Researcher: A binder has to displace water from a protein surface and make up for every polar group it covers. This site, on a DUF5615 domain-containing protein from Verrucomicrobiota, mixes leucines, a valine and a tyrosine with charged and polar side chains. How does a helical minibinder meet both kinds of chemistry?

The target sequence is: MKLLFDQNLSHRLVRALQDLFPDSLHVRHLGLAEADDLEIWNYAKERDLVIVTQDSDYPDWNKLRGAPPRIVWLRCGNASVDEIERKLRHAADRILSMRTQHDVEIVEVW

The starting binder is: SAEEVLAEEKKELDEMRAELKKIKEKAKASGSPEERKRLRREYAKRLPELHDATLEYFADERALEAQ

Predicted complex (target, then binder):
């Protein structure tokens, strides 16, 4: 499973979660830090990436356009990198289940 | 050395990102529809290459740190 962390999340999450999600990147690693949401959406769709985000823009686009791409939506407000890592670890089984559960398009992480 | 190989790979990634940025800016600035289409196709080809190379770099970095 390949996660793509949005610009508003720390790129340190890639290394912090590499034991669970070794094929994941941050948008900065791809030179997409200043790309608009549509460009990121289309790339994630093409490459079968799961977008990890804190804002509602990608979940709203999912409701209008459908998957792919699937979304991990962090609903935890202002949280430290360590706290976001812990929440994603706790949700990892739900996130990984998206590979086989085609009716799950958004995983909300509180 | 493994450290020297890793440093070389990182330099190559930096160069790939810089080249992709140049291609994207050229496509935006071009007044030729044919040139824009060609540049966008080149960008679309290279971006997955950067993606895969970055994952390989991180895998090599992990392998070195495990030693």
């Amino acid at each position: 499973m390949k996660l793509l962390f949005d610009q508003n999340l720390s790129h340190r999450l890639v290394r912090a979660l590499q034991d669970l999600f070794p094929d994941s990147l941050h948008v900065r690693h791809l030179g997409l830090a200043e790309a608009d949401d549509l460009e990121i959406w289309n790339y994630a769709k093409e490459r079968d990436l799961v977008i990890v985000t804190q804002d509602s823009d990608y979940p709203d686009w999912n409701k209008l356009r459908g998957a792919p791409p699937r979304i991990v939506w962090l609903r935890c407000g202002n949280a430290s990198v360590d706290e976001i890592e812990r929440k994603l670890r706790h949700a990892a089984d739900r996130i990984l289940s998206m590979r086989t559960q085609h009716d799950v398009e958004i995983v909300e992480v509180w | 050395s493994a450290e020297e190989v890793l440093a070389e790979e990182k330099k190559e990634l930096d160069e790939m990102r810089a080249e992709l940025k140049k291609i994207k800016e050229k496509a935006k600035a071009s007044g030729s529809p044919e040139e824009r289409k060609r540049l966008r196709r080149e960008y679309a080809k290279r971006l997955p290459e950067l993606h895969d190379a970055t994952l390989e770099y991180f895998a090599d970095e992990r392998a070195l740190e495990a030693q």

Modeller: Every structure here, and every gain, loss or lack of change, is a computational estimate and not a measurement. The binder's second helix lies across the site, with some contact from the first. Each step makes its swaps on the working design, the best one so far.

Researcher: What happens with Arg17Ile in the first helix and Arg62Asn in the second?

Modeller: The pair is predicted to be very harmful. Binder Arg17 originally grazes target Arg28, His29 and Gly31, while binder Arg62 rests against target Gln18. The variant has no reliable placement on the target. Losing two long, positive side chains may matter, but their effects cannot be separated.

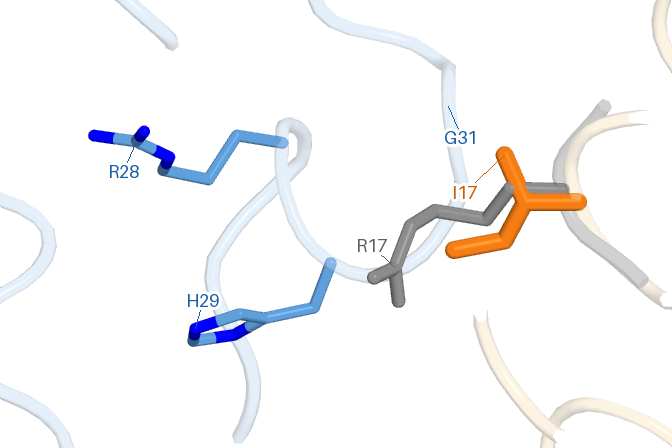
Arg17Ile overlaid on the earlier pose near target Arg28, His29 and Gly31, with the old side chain gray, the new one orange and target residues blue. The close-ups each come from a single predicted structure, whose polar contacts are dashed; the description keeps to bonds found in a majority of the models.

Researcher: And Arg17His with Glu65Trp?

Modeller: These swaps are also predicted to be very harmful. His17 keeps the same faint contacts as arginine. Near the end of the second helix, Trp65 gives up glutamate's salt bridge to target Arg15 and finds no lasting partner, while binder Thr54 gains contact with target His29. These changes do not clearly explain so large a drop.

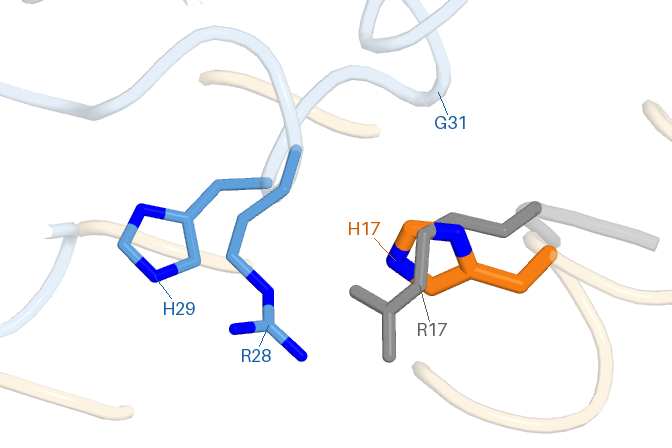
Arg17His beside target Arg28, His29 and Gly31.

Researcher: What about Ile23Leu and Thr54Val?

Modeller: This step is predicted to be helpful, and both swaps enter the working design. Position 23, in the first helix, has no stable target contact either way. In the second helix, Thr54 touches target Leu25, whereas Val54 also meets His29, and binder Arg17 now settles against His29 too. Valine replaces threonine's hydroxyl with a methyl, which plausibly suits this partly nonpolar patch, though Leu23 may contribute.

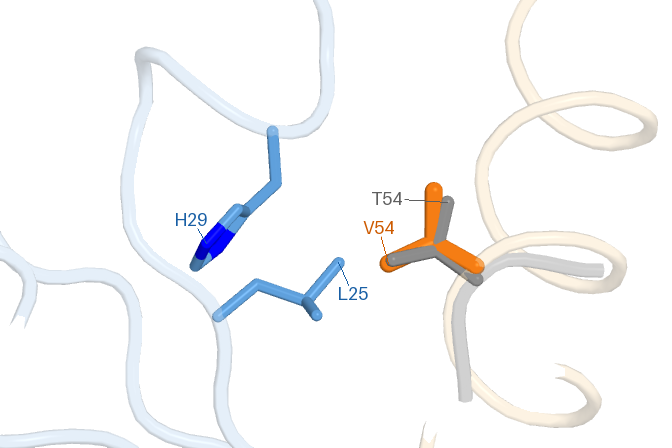
Thr54Val beside target Leu25 and His29.

Researcher: How do Asp52Val and Phe58Val fare?

Modeller: They are predicted to be severely harmful. Both lie in the second helix, where Asp52 forms a salt bridge with target Arg47 and Phe58 lies against target Val14 and His29. Valine supplies neither the charge nor the broad ring, which may be why no dependable bound arrangement emerges.

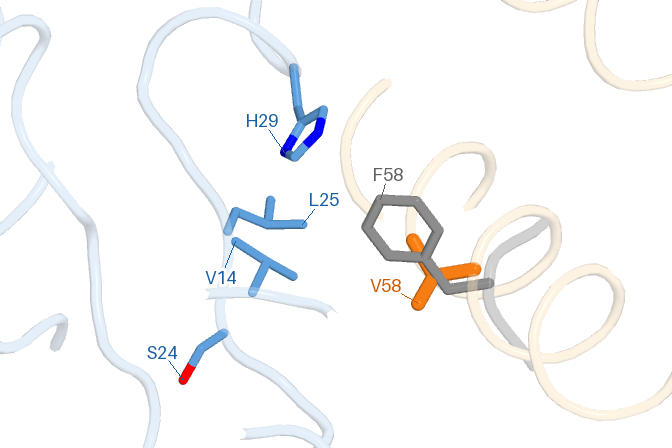
Phe58Val overlaid on the earlier pose near target Val14, Ser24, Leu25 and His29.

Researcher: Suppose the swaps are Arg17Asp and Phe58Glu.

Modeller: A strongly harmful effect is predicted, with the binder's position left uncertain. In the working design, Arg17 touches target His29 and hydrogen-bonds to its backbone. Aspartate is shorter and lacks arginine's donor groups, while glutamate at 58 would bring a charge beside nonpolar target Val14. Either could be costly.

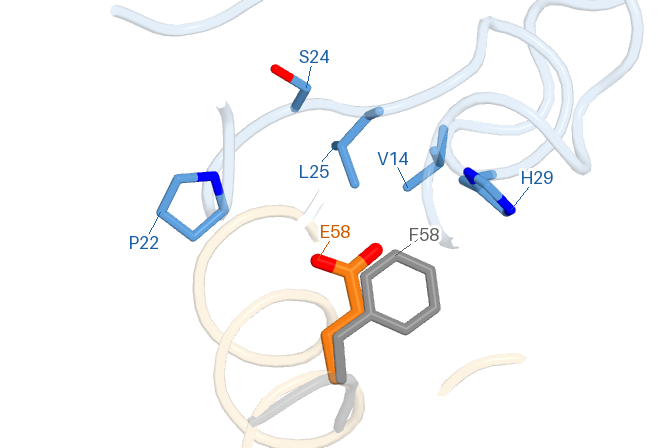
Phe58Glu overlaid on the earlier pose near target Val14, Pro22, Leu25 and His29.

Researcher: What do Arg17Pro and Phe58Tyr do?

Modeller: Together they are predicted to be very harmful, and the new contacts cannot be trusted. Proline removes the side chain that bonds to target His29 and may distort the first helix. Tyrosine adds a hydroxyl to the ring beside target Val14, but this step cannot show whether tyrosine alone would be tolerated.

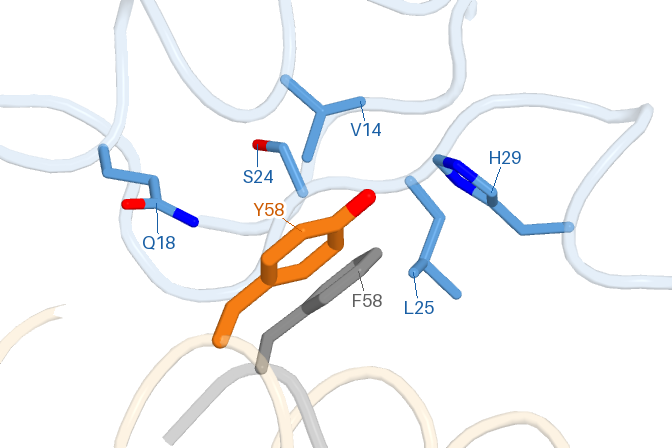
Phe58Tyr among target Val14, Gln18, Leu25 and His29.

Researcher: And Leu47Gln with Phe58Pro?

Modeller: Again the prediction is very harmful, with no convincing complex. Binder Leu47, in the second helix, normally sits against target Leu32 and Tyr43, and glutamine would make that contact more polar. Proline removes the ring at 58 and lacks the backbone hydrogen a helix needs, so both packing and fold may suffer.

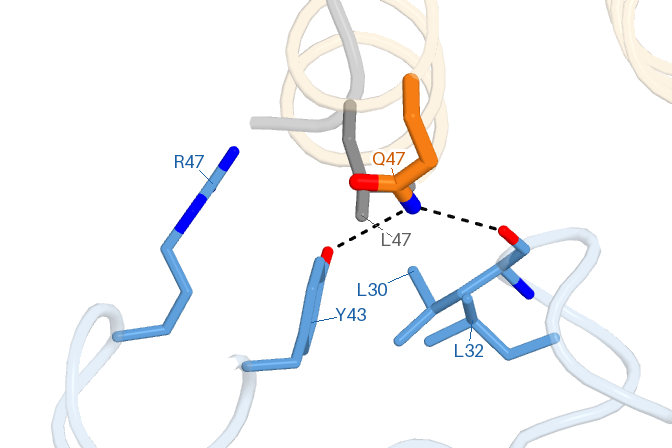
Leu47Gln near target Leu30, Leu32, Tyr43 and Arg47.

Researcher: What follows from Leu50Tyr and His51Ile?

Modeller: This pair is predicted to be highly harmful. Midway along the second helix, Leu50 touches target Leu30, while His51 nestles among target Leu25, Leu30, Tyr43 and Leu49 and hydrogen-bonds to that tyrosine. The variant cannot be placed with confidence. Isoleucine's side chain cannot make that bond, and a tyrosine at 50 may be too bulky.

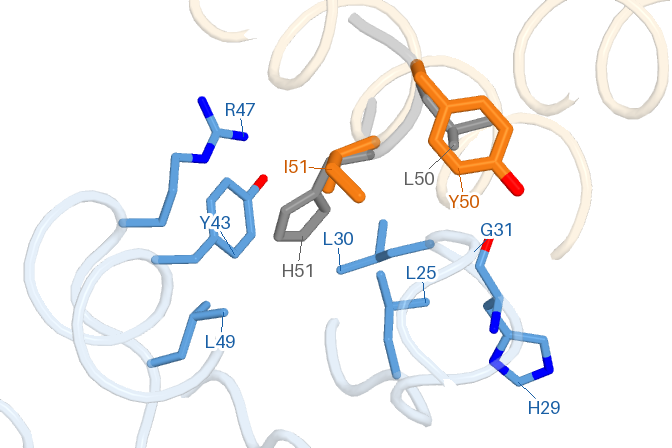
His51Ile and Leu50Tyr overlaid on the earlier pose near target Leu25, Leu30, Tyr43 and Leu49.

Researcher: How about Pro48Glu and Arg62His?

Modeller: They are predicted to be harmless, with no real gain, so neither is kept. Binder Pro48 only brushes target Tyr43 and Arg47. Glu48 forms a salt bridge with Arg47 but also approaches target Glu46, so attraction and repulsion may cancel. His62 retains arginine's contact with target Gln18.

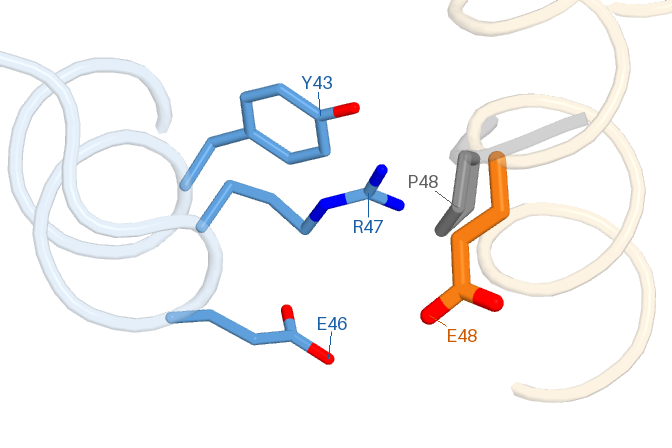
Pro48Glu beside target Tyr43, Glu46 and Arg47.

Researcher: And Pro48Gly with Tyr57His?

Modeller: The combination is predicted to be helpful and joins the working design. The contacts do not explain it: Gly48 skims target Tyr43 and Arg47 as proline does, and position 57 has no persistent target contact before or after. Removing a proline might relax the second helix, but neither swap is tested alone.

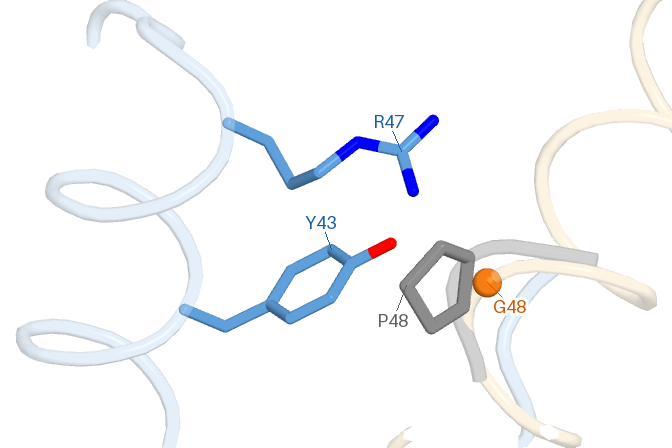
Pro48Gly beside target Tyr43 and Arg47.

Researcher: What is the effect of Lys26Arg and Asp52Glu?

Modeller: The step is predicted to be neutral, leaving the working design unchanged. Neither side chain at 26, in the first helix, engages the target steadily. Glu52 preserves the salt bridge to target Arg47, suggesting that this pairing can accommodate a longer acid.

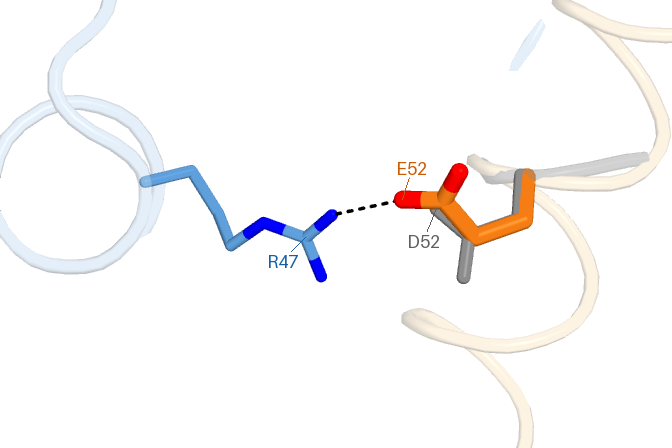
Asp52Glu beside target Arg47.

Researcher: What about Leu47Lys and Leu55Tyr?

Modeller: These are predicted to be very harmful. Binder Leu47 lies against target Leu30 and Tyr43; lysine keeps the Tyr43 contact but trades packing against Leu30 for a hydrogen bond to its backbone. Tyr55 keeps leucine's contacts with target Asp23 and Leu25 and adds a bond to the Asp23 backbone. Meanwhile, binder His51 loses target Leu49, and Asp52 loses its bridge to target Arg47. The new hydrogen bonds seem to come at the expense of the surrounding fit.

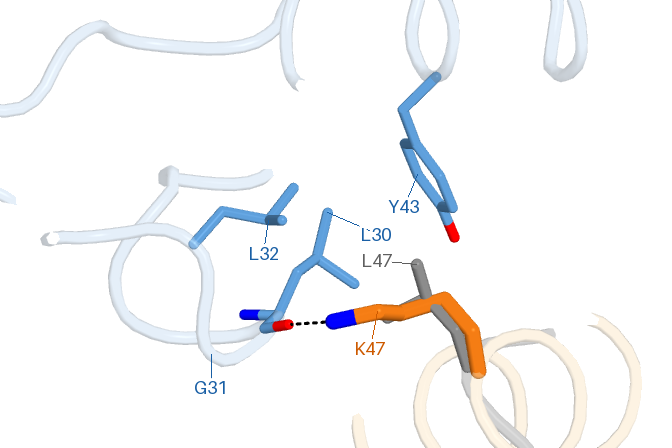
Leu47Lys near target Leu30, Gly31, Leu32 and Tyr43.

Researcher: And if Asp52Glu comes with Arg40Lys?

Modeller: That is predicted to be harmless but no better, and it is not carried forward. Position 40, early in the second helix, has no steady partner on the target in either form. Glu52 again pairs with target Arg47, so charge appears to matter more than exact length.

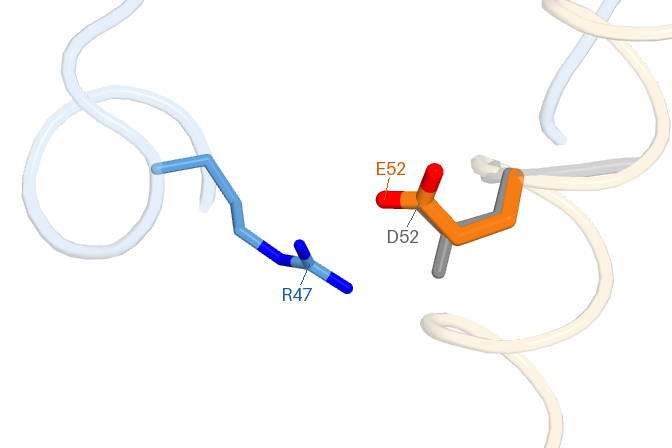
Asp52Glu with target Arg47.

Researcher: How do Glu56Gln and Glu65Ala turn out?

Modeller: Little change is predicted, so the working design stands. Position 56 has no lasting target contact either way. Ala65 loses the salt bridge to target Arg15, while binder Phe58 gains contact with that arginine. The bridge therefore looks dispensable, and its loss alone is unlikely to explain the earlier result for Arg17His with Glu65Trp.

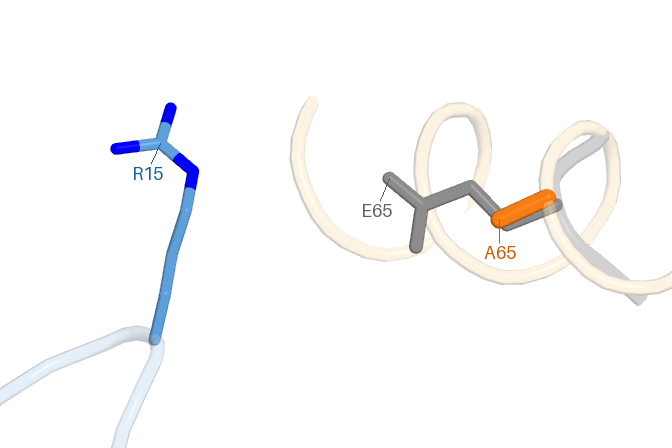
Glu65Ala beside target Arg15.

Researcher: What happens with His51Thr and Val54Thr?

Modeller: The swaps are predicted to be harmful. Thr51 still hydrogen-bonds to target Tyr43 and touches Tyr43 and Arg47, but loses histidine's contacts with target Leu25, Leu30 and Leu49. Thr54 keeps valine's partners, Leu25 and His29. Binder Arg17 also stops packing against target His29, as does binder Leu47 against target Leu30. The hydrogen bond alone is apparently insufficient, though the hydroxyl restored at 54 may share the blame.

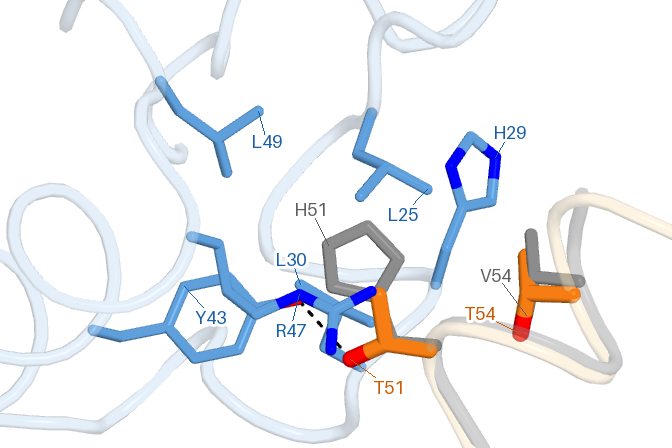
His51Thr and Val54Thr among target Leu25, His29, Leu30, Tyr43, Arg47 and Leu49.

Researcher: And His51Met with Arg62Gln?

Modeller: This step is predicted to be very harmful and yields no trustworthy bound structure. Methionine is nonpolar enough for the target's leucines, but lacks histidine's flat ring and is a poor hydrogen-bond partner for target Tyr43. That is a plausible cause, although replacing binder Arg62 beside target Gln18 could also contribute.

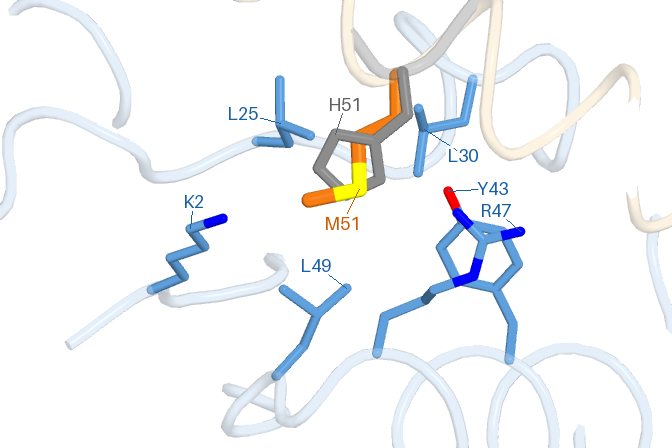
His51Met among target Leu25, Leu30, Tyr43, Arg47 and Leu49.

Researcher: Which design comes out best overall?

Modeller: The one carrying Ile23Leu, Pro48Gly, Thr54Val and Tyr57His. It is predicted to improve on the start, and its interface is modelled with confidence.

Its sequence is: SAEEVLAEEKKELDEMRAELKKLKEKAKASGSPEERKRLRREYAKRLGELHDAVLEHFADERALEAQ

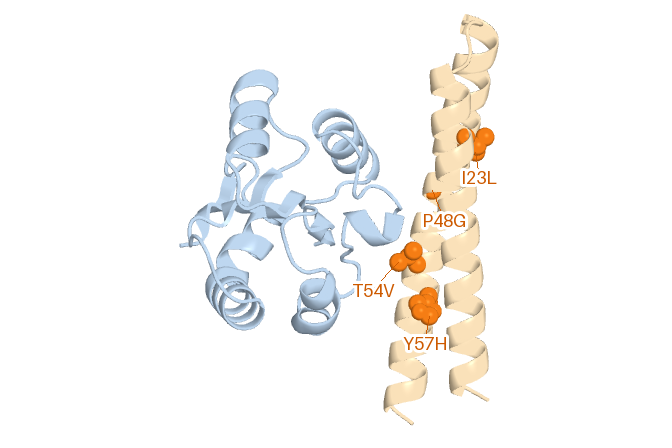
The final complex, with the target pale blue, the binder pale orange and side chains that differ from the start as orange spheres.

Researcher: So what does this target want from a binder?

Modeller: The predictions favor a largely nonpolar helical face with histidine at 51, fitting among target Leu25, Leu30 and Leu49 while hydrogen-bonding to target Tyr43. Around it, binder Leu47 and Leu50 cover target Leu30, Val54 and Leu55 cover target Leu25, and Phe58 spans target Val14, Leu25 and His29.

At the edges, they favor binder Arg17 reaching the backbone of target His29, and either acid at 52 facing target Arg47. Binder Lys24 and the binder's own Tyr43 meet target Glu39, and binder Glu61 pairs with target Arg15, though none of these is varied. Position 65 tolerates alanine, and 62 tolerates histidine.

Because the swaps come in pairs, each preference is an inference. Still, the predictions argue against replacing the rings at 51 and 58, putting polar side chains at 47, adding prolines to the helices, or gaining hydrogen bonds at the cost of the central packing.